Antibody Variants Against a HEPN Domain-Containing Protein

The target is a HEPN domain-containing protein from Flavobacteriaceae: MSHLKNKSEFNLEAARVLIDEYDNFAPSVHCSYFGCFQFIKSKLNKIGFSYEKIDSDISISRQSAARTLNSHDYPIKLILTEVEKKSDIIFRKGVKDKINLLKTYRVLSDYRNESVTMKKSKEALRLSKEIIKLINTKL

The starting antibody Fv, numbered sequentially along its heavy (H:) and light (L:) chains, is: VH: QITLKESGPTLVKPTQTLTLTCTFSGFSLDSNDVGISWIRQPPGKALEWLASIGSKDKKFNNPSLKSRLTVTKDTSKNQVVLTMTNMDPVDTATYYCARQYGLYDYLSIFDVWGQGTLVTVSS VL: DIQMTQSPSSLSTSVGDRVTITCRASQGISFYLAWYQQKPGKAPKLLIYAASNLDSGVASRFSGSGSGTDFTFTISSLQPEDVATYFCQQSYGGLSTFGQGTKLEIK

Folding the sequences together gives this model.
């Protein structure tokens, strides 16, 4: 049983409610991104990556002068590698590009003193669900 | 509020080294997966990206200029410094610093720009 | 090195007209393309990122489309304040290059 899978589903539903019922568009972009990210971590666990191993790899990399693994970028790199194994480089690039776009929506929403439009919030949610669907078709 | 401001000399002689400082506020280079870029524009000509700097281990230089460029940062002062050696009259341009989202393998956009500083290279 | 070719290099048209500017990349860049507006004596202003996403506070008459190598920027109904130079920027792989710009004037 994966608590992260449940949290992913709750975040996606929260994003929909924030858009449809509350016009809280910036928080909905957060929920759309984290729903996708939590799904990625849950899927990695389901296919054999322990949460402990992932966290240990990140922690060990911060002790190294050569490279530091980001807590968000490392799971994304892992899932893309696993997706490629079950498909091809073209499919992997398509998923990577969509994840990069969703990350852009979240980062711009987080770090700019500005409102987020309904259109952008709906697109973030649609994109999050599409990424999840694409990953599920291969893993 | 995000601001960036370029400072440094406005007149430089040929062969001298140019040092420009970008002072920024309203964001952090370490926590936001963002960077600072230097971009120049000769009068009436196209923009040219020079260099970018982000987290401590990420620097990118324009390959055509890389031997002349050094970019460094001091996060405690919210400053990024560009050094460009062996200045020539063709290097006369307005020099901008800008906030960049993304570095390598990301969407790299310049979403906030400084007002720019004109640097003239002449004897 | 990825080269960006803009066309036209200049354009003169009337208020209310539809304006179309194109950029072509020398190789595929997916959607990693942005559009900027630069008014004389001013810093550039981001209008569109990721080929088609309008930046916050940008008027809805501006739009972008395309992917791969061919990209289009459109002003649906030209306004007097839109007189500027417009340019695209690619960032595929983290190394940025700019198009040479399109100078837009009113007849």
């Amino acid at each position: 049983m994966s608590h992260l899978k449940n949290k992913s589903e709750f975040n996606l539903e929260a994003a929909r409610v924030l858009i449809d019922e509350y016009d809280n568009f910036a928080p909905s972009v957060h929920c759309s991104y984290f729903g996708c990210f939590q799904f990625i971590k849950s899927k990695l666990n389901k296919i054999g990556f322990s949460y402990e191993k992932i966290d240990s790899d990140i922690s060990i990399s911060r002790q190294s002068a050569a490279r530091t693994l980001n807590s968000h970028d490392y799971p994304i790199k892992l899932i893309l590698t696993e997706v490629e194994k079950k498909s091809d480089i073209i499919f992997r690039k398509g998923v990577k590009d969509k994840i990069n776009l969703l990350k852009t929506y979240r980062v711009l929403s987080d770090y700019r003193n500005e409102s987020v439009t309904m259109k952008k919030s709906k697109e973030a949610l649609r994109l999050s669900k599409e990424i999840i669907k694409l990953i599920n078709t291969k893993l | 509020q995000i601001t960036l401001k370029e400072s440094g000399p406005t007149l430089v002689k040929p062969t001298q080294t140019l040092t420009l400082t970008c002072t920024f506020s309203g964001f952090s280079l370490d926590s936001n997966d963002v960077g600072i870029s230097w971009i120049r524009q000769p009068p009436g000509k196209a923009l040219e990206w020079l260099a970018s700097i982000g987290s401590k281990d990420k620097k990118f230089n324009n390959p055509s200029l890389k031997s002349r460029l050094t970019v460094t940062k001091d996060t405690s002062k919210n400053q990024v410094v560009l050094t460009m050696t062996n200045m020539d009259p063709v290097d006369t341009a307005t020099y901008y610093c800008a906030r960049q989202y993304g570095l390598y393998d990301y969407l790299s956009i310049f979403d906030v720009w400084g007002q720019g500083t004109l640097v003239t290279v002449s004897s | 090195d990825i080269q960006m070719t803009q066309s036209p290099s200049s354009l003169s048209t009337s208020v209310g007209d539809r304006v179309t500017i194109t950029c072509r990349a020398s190789q595929g860049i997916s959607f990693y393309l942005a559009w900027y507006q630069q008014k004389p004596g001013k810093a550039p202003k981001l209008l569109i990122y990721a080929a088609s996403n309008l930046d916050s506070g940008v008027a809805s008459r501006f739009s972008g489309s395309g992917s791969g190598t061919d990209f289009t920027f459109t002003i649906s109904s030209l306004q007097p304040e839109d007189v500027a130079t417009y340019f695209c920027q690619q960032s595929y792989g983290g190394l940025s290059t700019f198009g040479q710009g399109t100078k837009l004037e009113i007849k």

All structures and effects described here are computed predictions of the binding interface, not measurements.

What do H:Y106D and L:S30N do to the starting design?

Prediction: They greatly destabilize the complex. H:Tyr106 originally hydrogen-bonds to target Asp73 and Lys103, and L:Ser30 to target Asp97. A new aspartate near Asp73 could be repelled, and asparagine may fit poorly where serine sits, but no reliable binding pose emerges to test either idea. The start remains the working design.

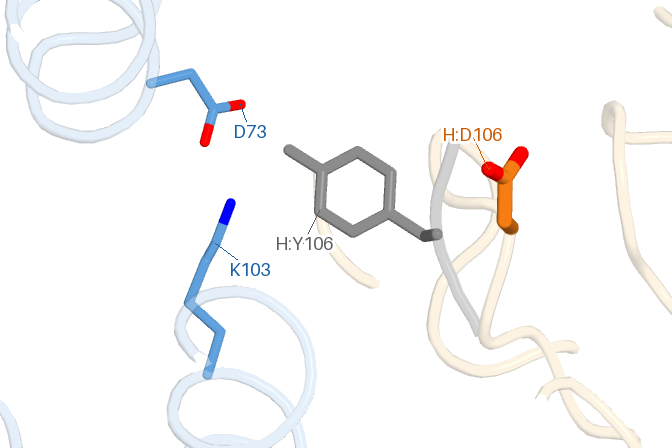
H:Y106D is overlaid on the earlier pose near target Asp73 and Lys103, with the old side chain gray, the new one orange and target residues blue. In every panel, a dashed line is a polar contact in that particular model; the text follows the consensus of the predictions, so the two can differ.

How does the complex respond to H:R99Y with H:D111E?

Prediction: It is strongly destabilized, and neither edit is kept. In CDR-H3, H:Arg99 lies near the like-charged target Arg112, which forms a salt bridge with H:Asp111. Tyrosine removes a positive charge and glutamate preserves a negative one, so shape may be the difficulty, although the new contacts are uncertain.

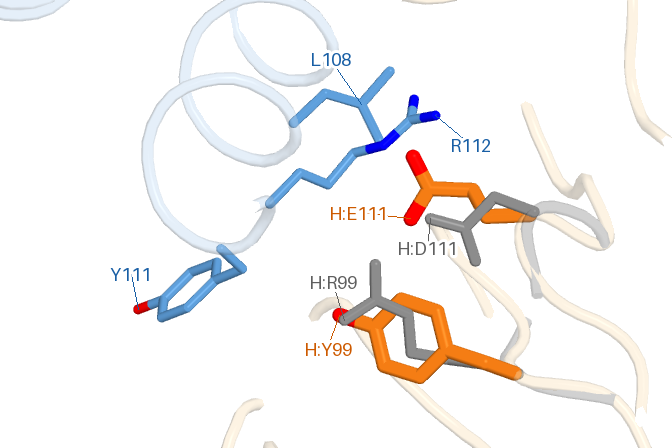
H:R99Y and H:D111E are overlaid on the earlier pose beside target Leu108, Tyr111 and Arg112.

What follows from combining H:L107E and L:Y49R?

Prediction: The pair sharply destabilizes the complex and is set aside. H:Leu107 rests against target Leu101 and Thr104, while the framework residue L:Tyr49 covers target Thr104, Tyr105 and Leu108 and hydrogen-bonds to Lys120. The variant cannot be placed with confidence, but charged side chains plausibly suit this largely nonpolar helical surface poorly.

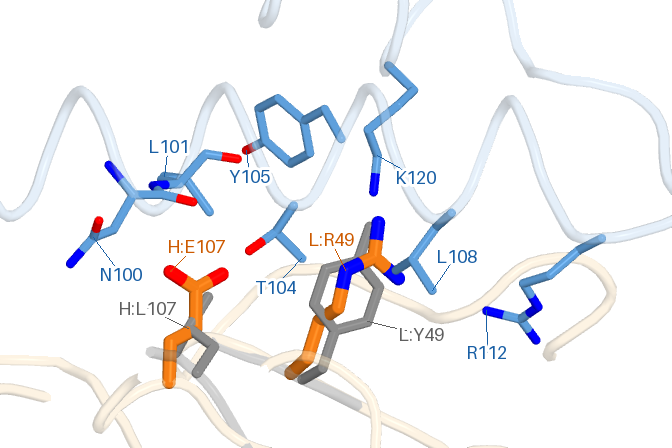
H:L107E and L:Y49R are superimposed on the earlier pose near target Leu101, Thr104, Leu108 and Lys120.

What happens with H:K56Y and H:L107I?

Prediction: These edits stabilize the complex. In CDR-H2, H:Lys56 has no consistent partner, whereas H:Tyr56 lies against target Arg62 and Thr68. H:Ile107 stays hydrophobic and retains the contacts with target Leu101 and Thr104. Elsewhere, H:Ser31 now meets target Tyr111, and H:Tyr106 meets Asn100. The added packing probably helps, though neither edit can be credited alone. Both enter the working design.

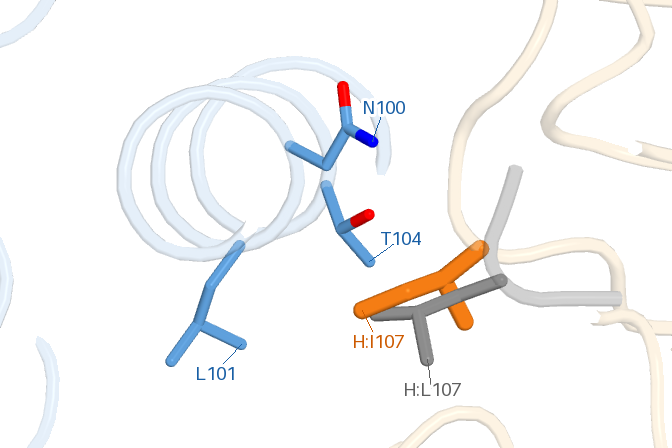
H:L107I is shown with target Asn100, Leu101 and Thr104.

How do L:S30R and L:Y49L affect the complex?

Prediction: They destabilize it severely and are dropped. Arginine is much longer than the serine that bonds to target Asp97, so an attractive charge need not fit. Leucine cannot reproduce the hydrogen bond from L:Tyr49 to target Lys120. Without a dependable pose, both explanations are tentative.

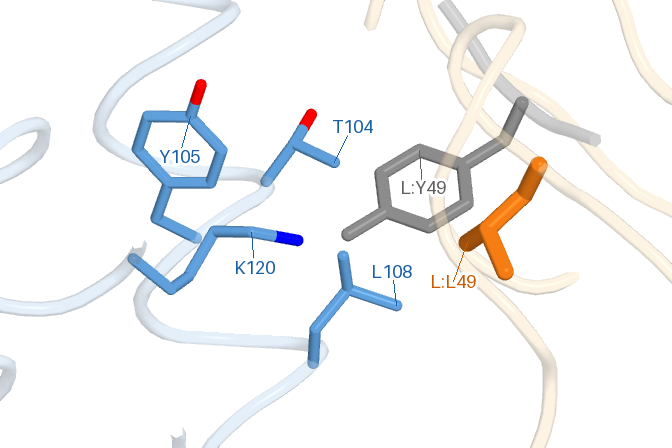
L:Y49L appears beside target Thr104, Tyr105, Leu108 and Lys120.

What is the effect of H:D33E together with H:Y106G?

Prediction: The complex is stabilized. In CDR-H1, H:Glu33 keeps aspartate's salt bridge to target Arg106 and its contact with Val107, and the longer side chain also reaches Tyr111. H:Gly106 gives up tyrosine's packing against target Asn100 and Lys103, only grazing Asn100, but neighboring H:Ile107 now settles against that residue. Extra reach and a more flexible loop may outweigh the lost ring. Both edits carry forward.

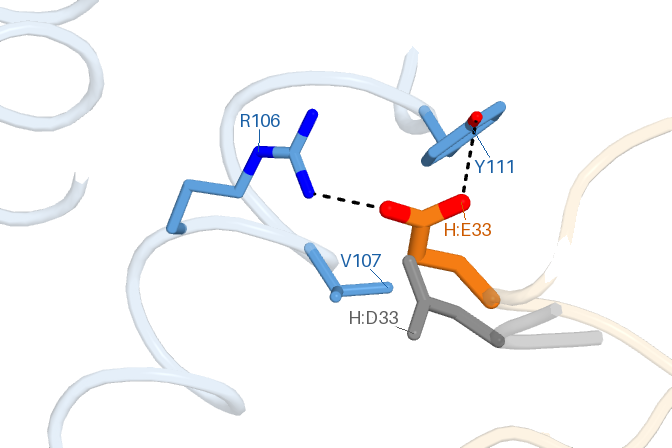
H:D33E is shown with target Arg106, Val107 and Tyr111.

What if H:R99Y is paired with L:Y92Q?

Prediction: This greatly destabilizes the complex, so the working design stands. Glutamine removes the CDR-L3 ring that leans on target Lys93, and no trustworthy pose results. Both variants containing H:R99Y fare badly, hinting that the arginine is useful despite nearby target Arg112, but neither isolates it.

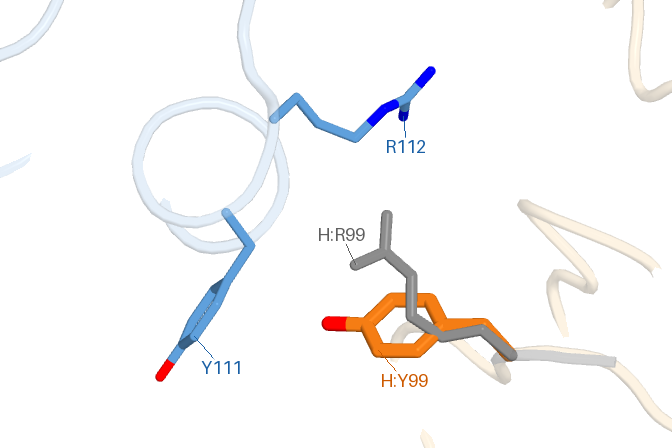
H:R99Y is overlaid on the earlier pose near target Tyr111 and Arg112.

How does a variant with H:Y104D and L:S30D fare?

Prediction: Its complex is heavily destabilized, and it is not retained. H:Tyr104 only brushes target Asp73, whereas L:Ser30 hydrogen-bonds to target Asp97. Each edit puts a carboxylate near an acidic residue, but repulsion seems likelier at the closer L:Ser30 contact. The new arrangement is unresolved.

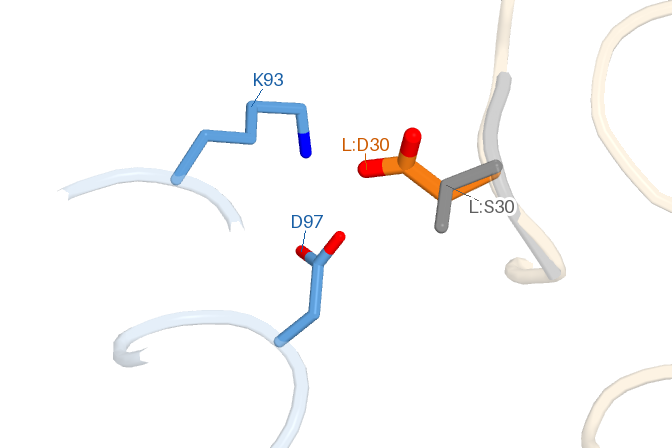
L:S30D is superimposed on the earlier pose beside target Lys93 and Asp97.

What comes of L:Y32D with L:Y92F?

Prediction: They strongly destabilize the complex and are discarded. In CDR-L1, L:Tyr32 lies against target Asp97 and hydrogen-bonds to both it and Asn100. Aspartate removes that ring and brings a like charge toward Asp97, while L:Phe92 retains a ring that could still meet target Lys93. L:Y32D is thus the likelier cause, though no reliable pose confirms it.

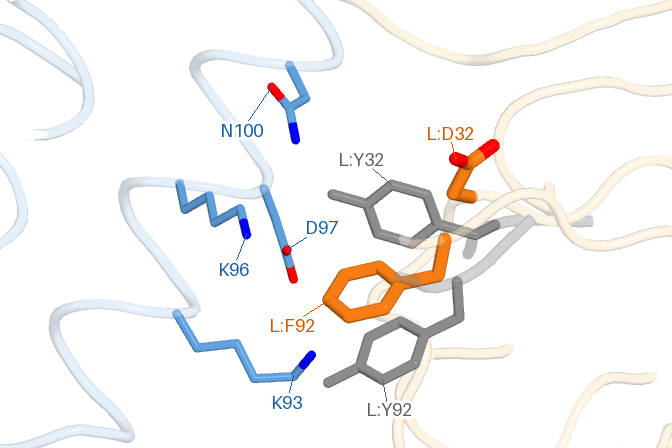
L:Y32D and L:Y92F appear with target Lys93, Lys96, Asp97 and Asn100.

What do L:Y49M and L:S56Y do together?

Prediction: The complex is greatly destabilized, leaving the working design unchanged. Methionine is hydrophobic but lacks the ring that covers target Thr104 and Leu108 and the hydroxyl suited to Lys120. L:Ser56 hydrogen-bonds to Glu114 in a target loop, where tyrosine may be too bulky. The variant's own contacts cannot be established.

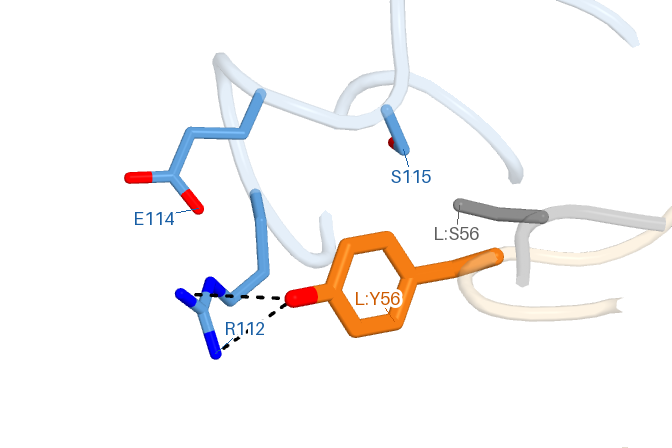
L:S56Y is shown near target Arg112, Glu114 and Ser115.

What results from H:Y56E combined with H:Y104D?

Prediction: The pair stabilizes the complex and joins the working design. H:Glu56 only skims target Thr68, against which tyrosine packs, and H:Asp104 loses the faint contact with target Asp73. H:Ile109 also leaves target Leu108. These contacts do not explain the gain. Since H:Y104D is tolerated here, L:S30D looks more responsible for the outcome of their earlier pairing.

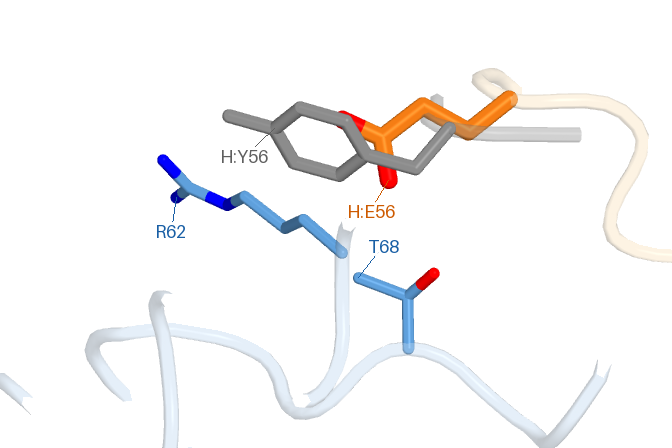
H:Y56E appears beside target Arg62 and Thr68.

How does the complex respond to L:Y32V and L:N53S?

Prediction: It is sharply destabilized, and both edits are dropped. L:Val32 loses tyrosine's hydrogen bonds to target Asp97 and Asn100 and scarcely reaches Asp97. L:Ser53 keeps asparagine's bond to target Tyr105 but loses the packing there and the bond to Lys120. H:Tyr101 also parts from target Arg112. A backbone bond from L:Leu54 to target Lys120 and renewed packing of H:Ile109 against Leu108 apparently cannot compensate.

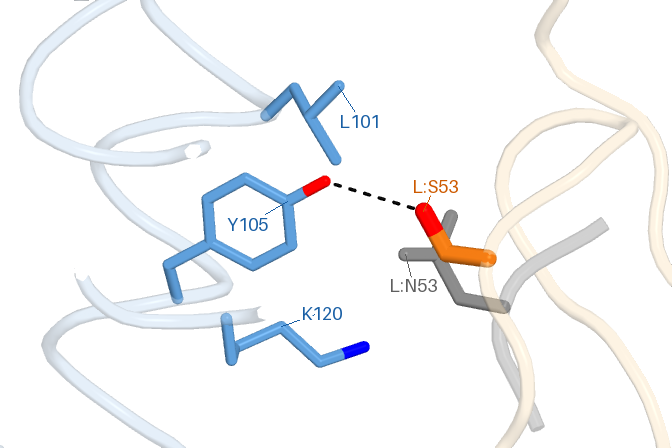
L:N53S is shown with target Leu101, Tyr105 and Lys120.

What happens with H:E33D and H:E56G?

Prediction: They destabilize the complex and are not kept. H:Asp33 still engages target Arg106 and Val107 but no longer reaches Tyr111. H:Gly56, like the glutamate it replaces, makes only glancing contact with target Thr68. The lost Tyr111 contact is a plausible cause, and a new salt bridge between H:Lys58 and target Asp73 does not rescue the variant.

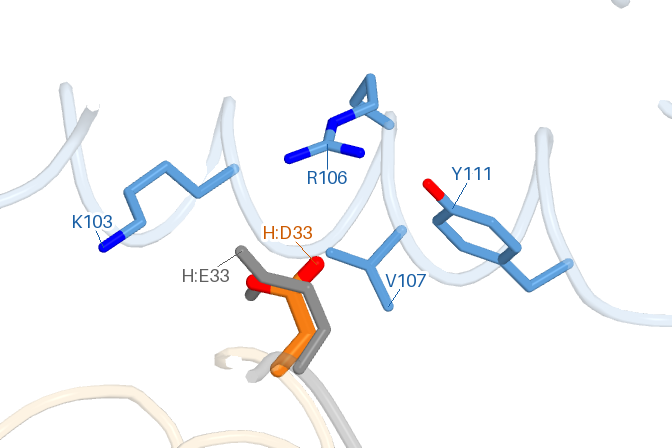
H:E33D appears with target Lys103, Arg106, Val107 and Tyr111.

What is the effect of L:F31W with L:Y32T?

Prediction: These edits severely destabilize the complex and are set aside. L:Phe31 sits against target Asp97 and Leu101, where tryptophan may be crowded. Threonine is probably too short to bridge target Asp97 and Asn100 as L:Tyr32 does. No convincing pose is available to separate these effects.

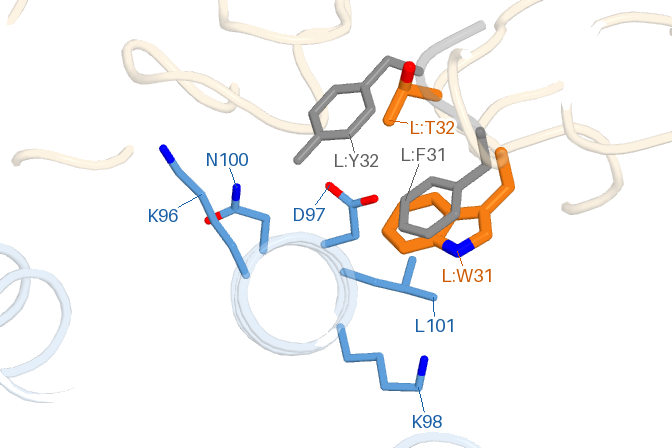
L:F31W and L:Y32T are shown near target Asp97, Asn100 and Leu101.

The best design overall carries H:D33E, H:K56E, H:Y104D, H:Y106G and H:L107I. Together they are predicted to stabilize the complex greatly relative to the start, with moderate confidence in the modelled interface. Its sequence is: VH: QITLKESGPTLVKPTQTLTLTCTFSGFSLDSNEVGISWIRQPPGKALEWLASIGSEDKKFNNPSLKSRLTVTKDTSKNQVVLTMTNMDPVDTATYYCARQYGLDDGISIFDVWGQGTLVTVSS VL: DIQMTQSPSSLSTSVGDRVTITCRASQGISFYLAWYQQKPGKAPKLLIYAASNLDSGVASRFSGSGSGTDFTFTISSLQPEDVATYFCQQSYGGLSTFGQGTKLEIK

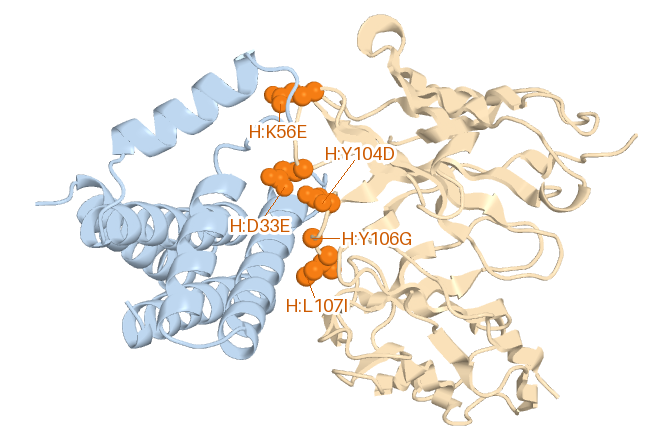
The whole final complex shows the target in pale blue, the binder in pale orange and the side chains that differ from the start as orange spheres.

Against this target, the predictions favor nonpolar packing along the helical face, with acidic partners for the surrounding basic residues. H:Ile107 and L:Phe31 cover target Leu101, while H:Tyr101 and L:Tyr49 cover Leu108. H:Glu33, H:Asp105 and H:Asp111 pair with target Arg106, Lys96 and Arg112 respectively, and the glutamate is long enough to reach Tyr111 too. Rings appear dispensable at H:56, H:104 and H:106.

On the light chain, the predictions favor keeping the hydrogen bonds: small L:Ser30 to target Asp97, aromatic L:Tyr32 to Asp97 and Asn100, L:Tyr49 and L:Asn53 to Lys120, and L:Ser56 to Glu114. Although every comparison involves paired edits, they argue against shortening L:Tyr32, replacing L:Ser30, L:Tyr49 or H:Arg99, or putting a charge at H:107.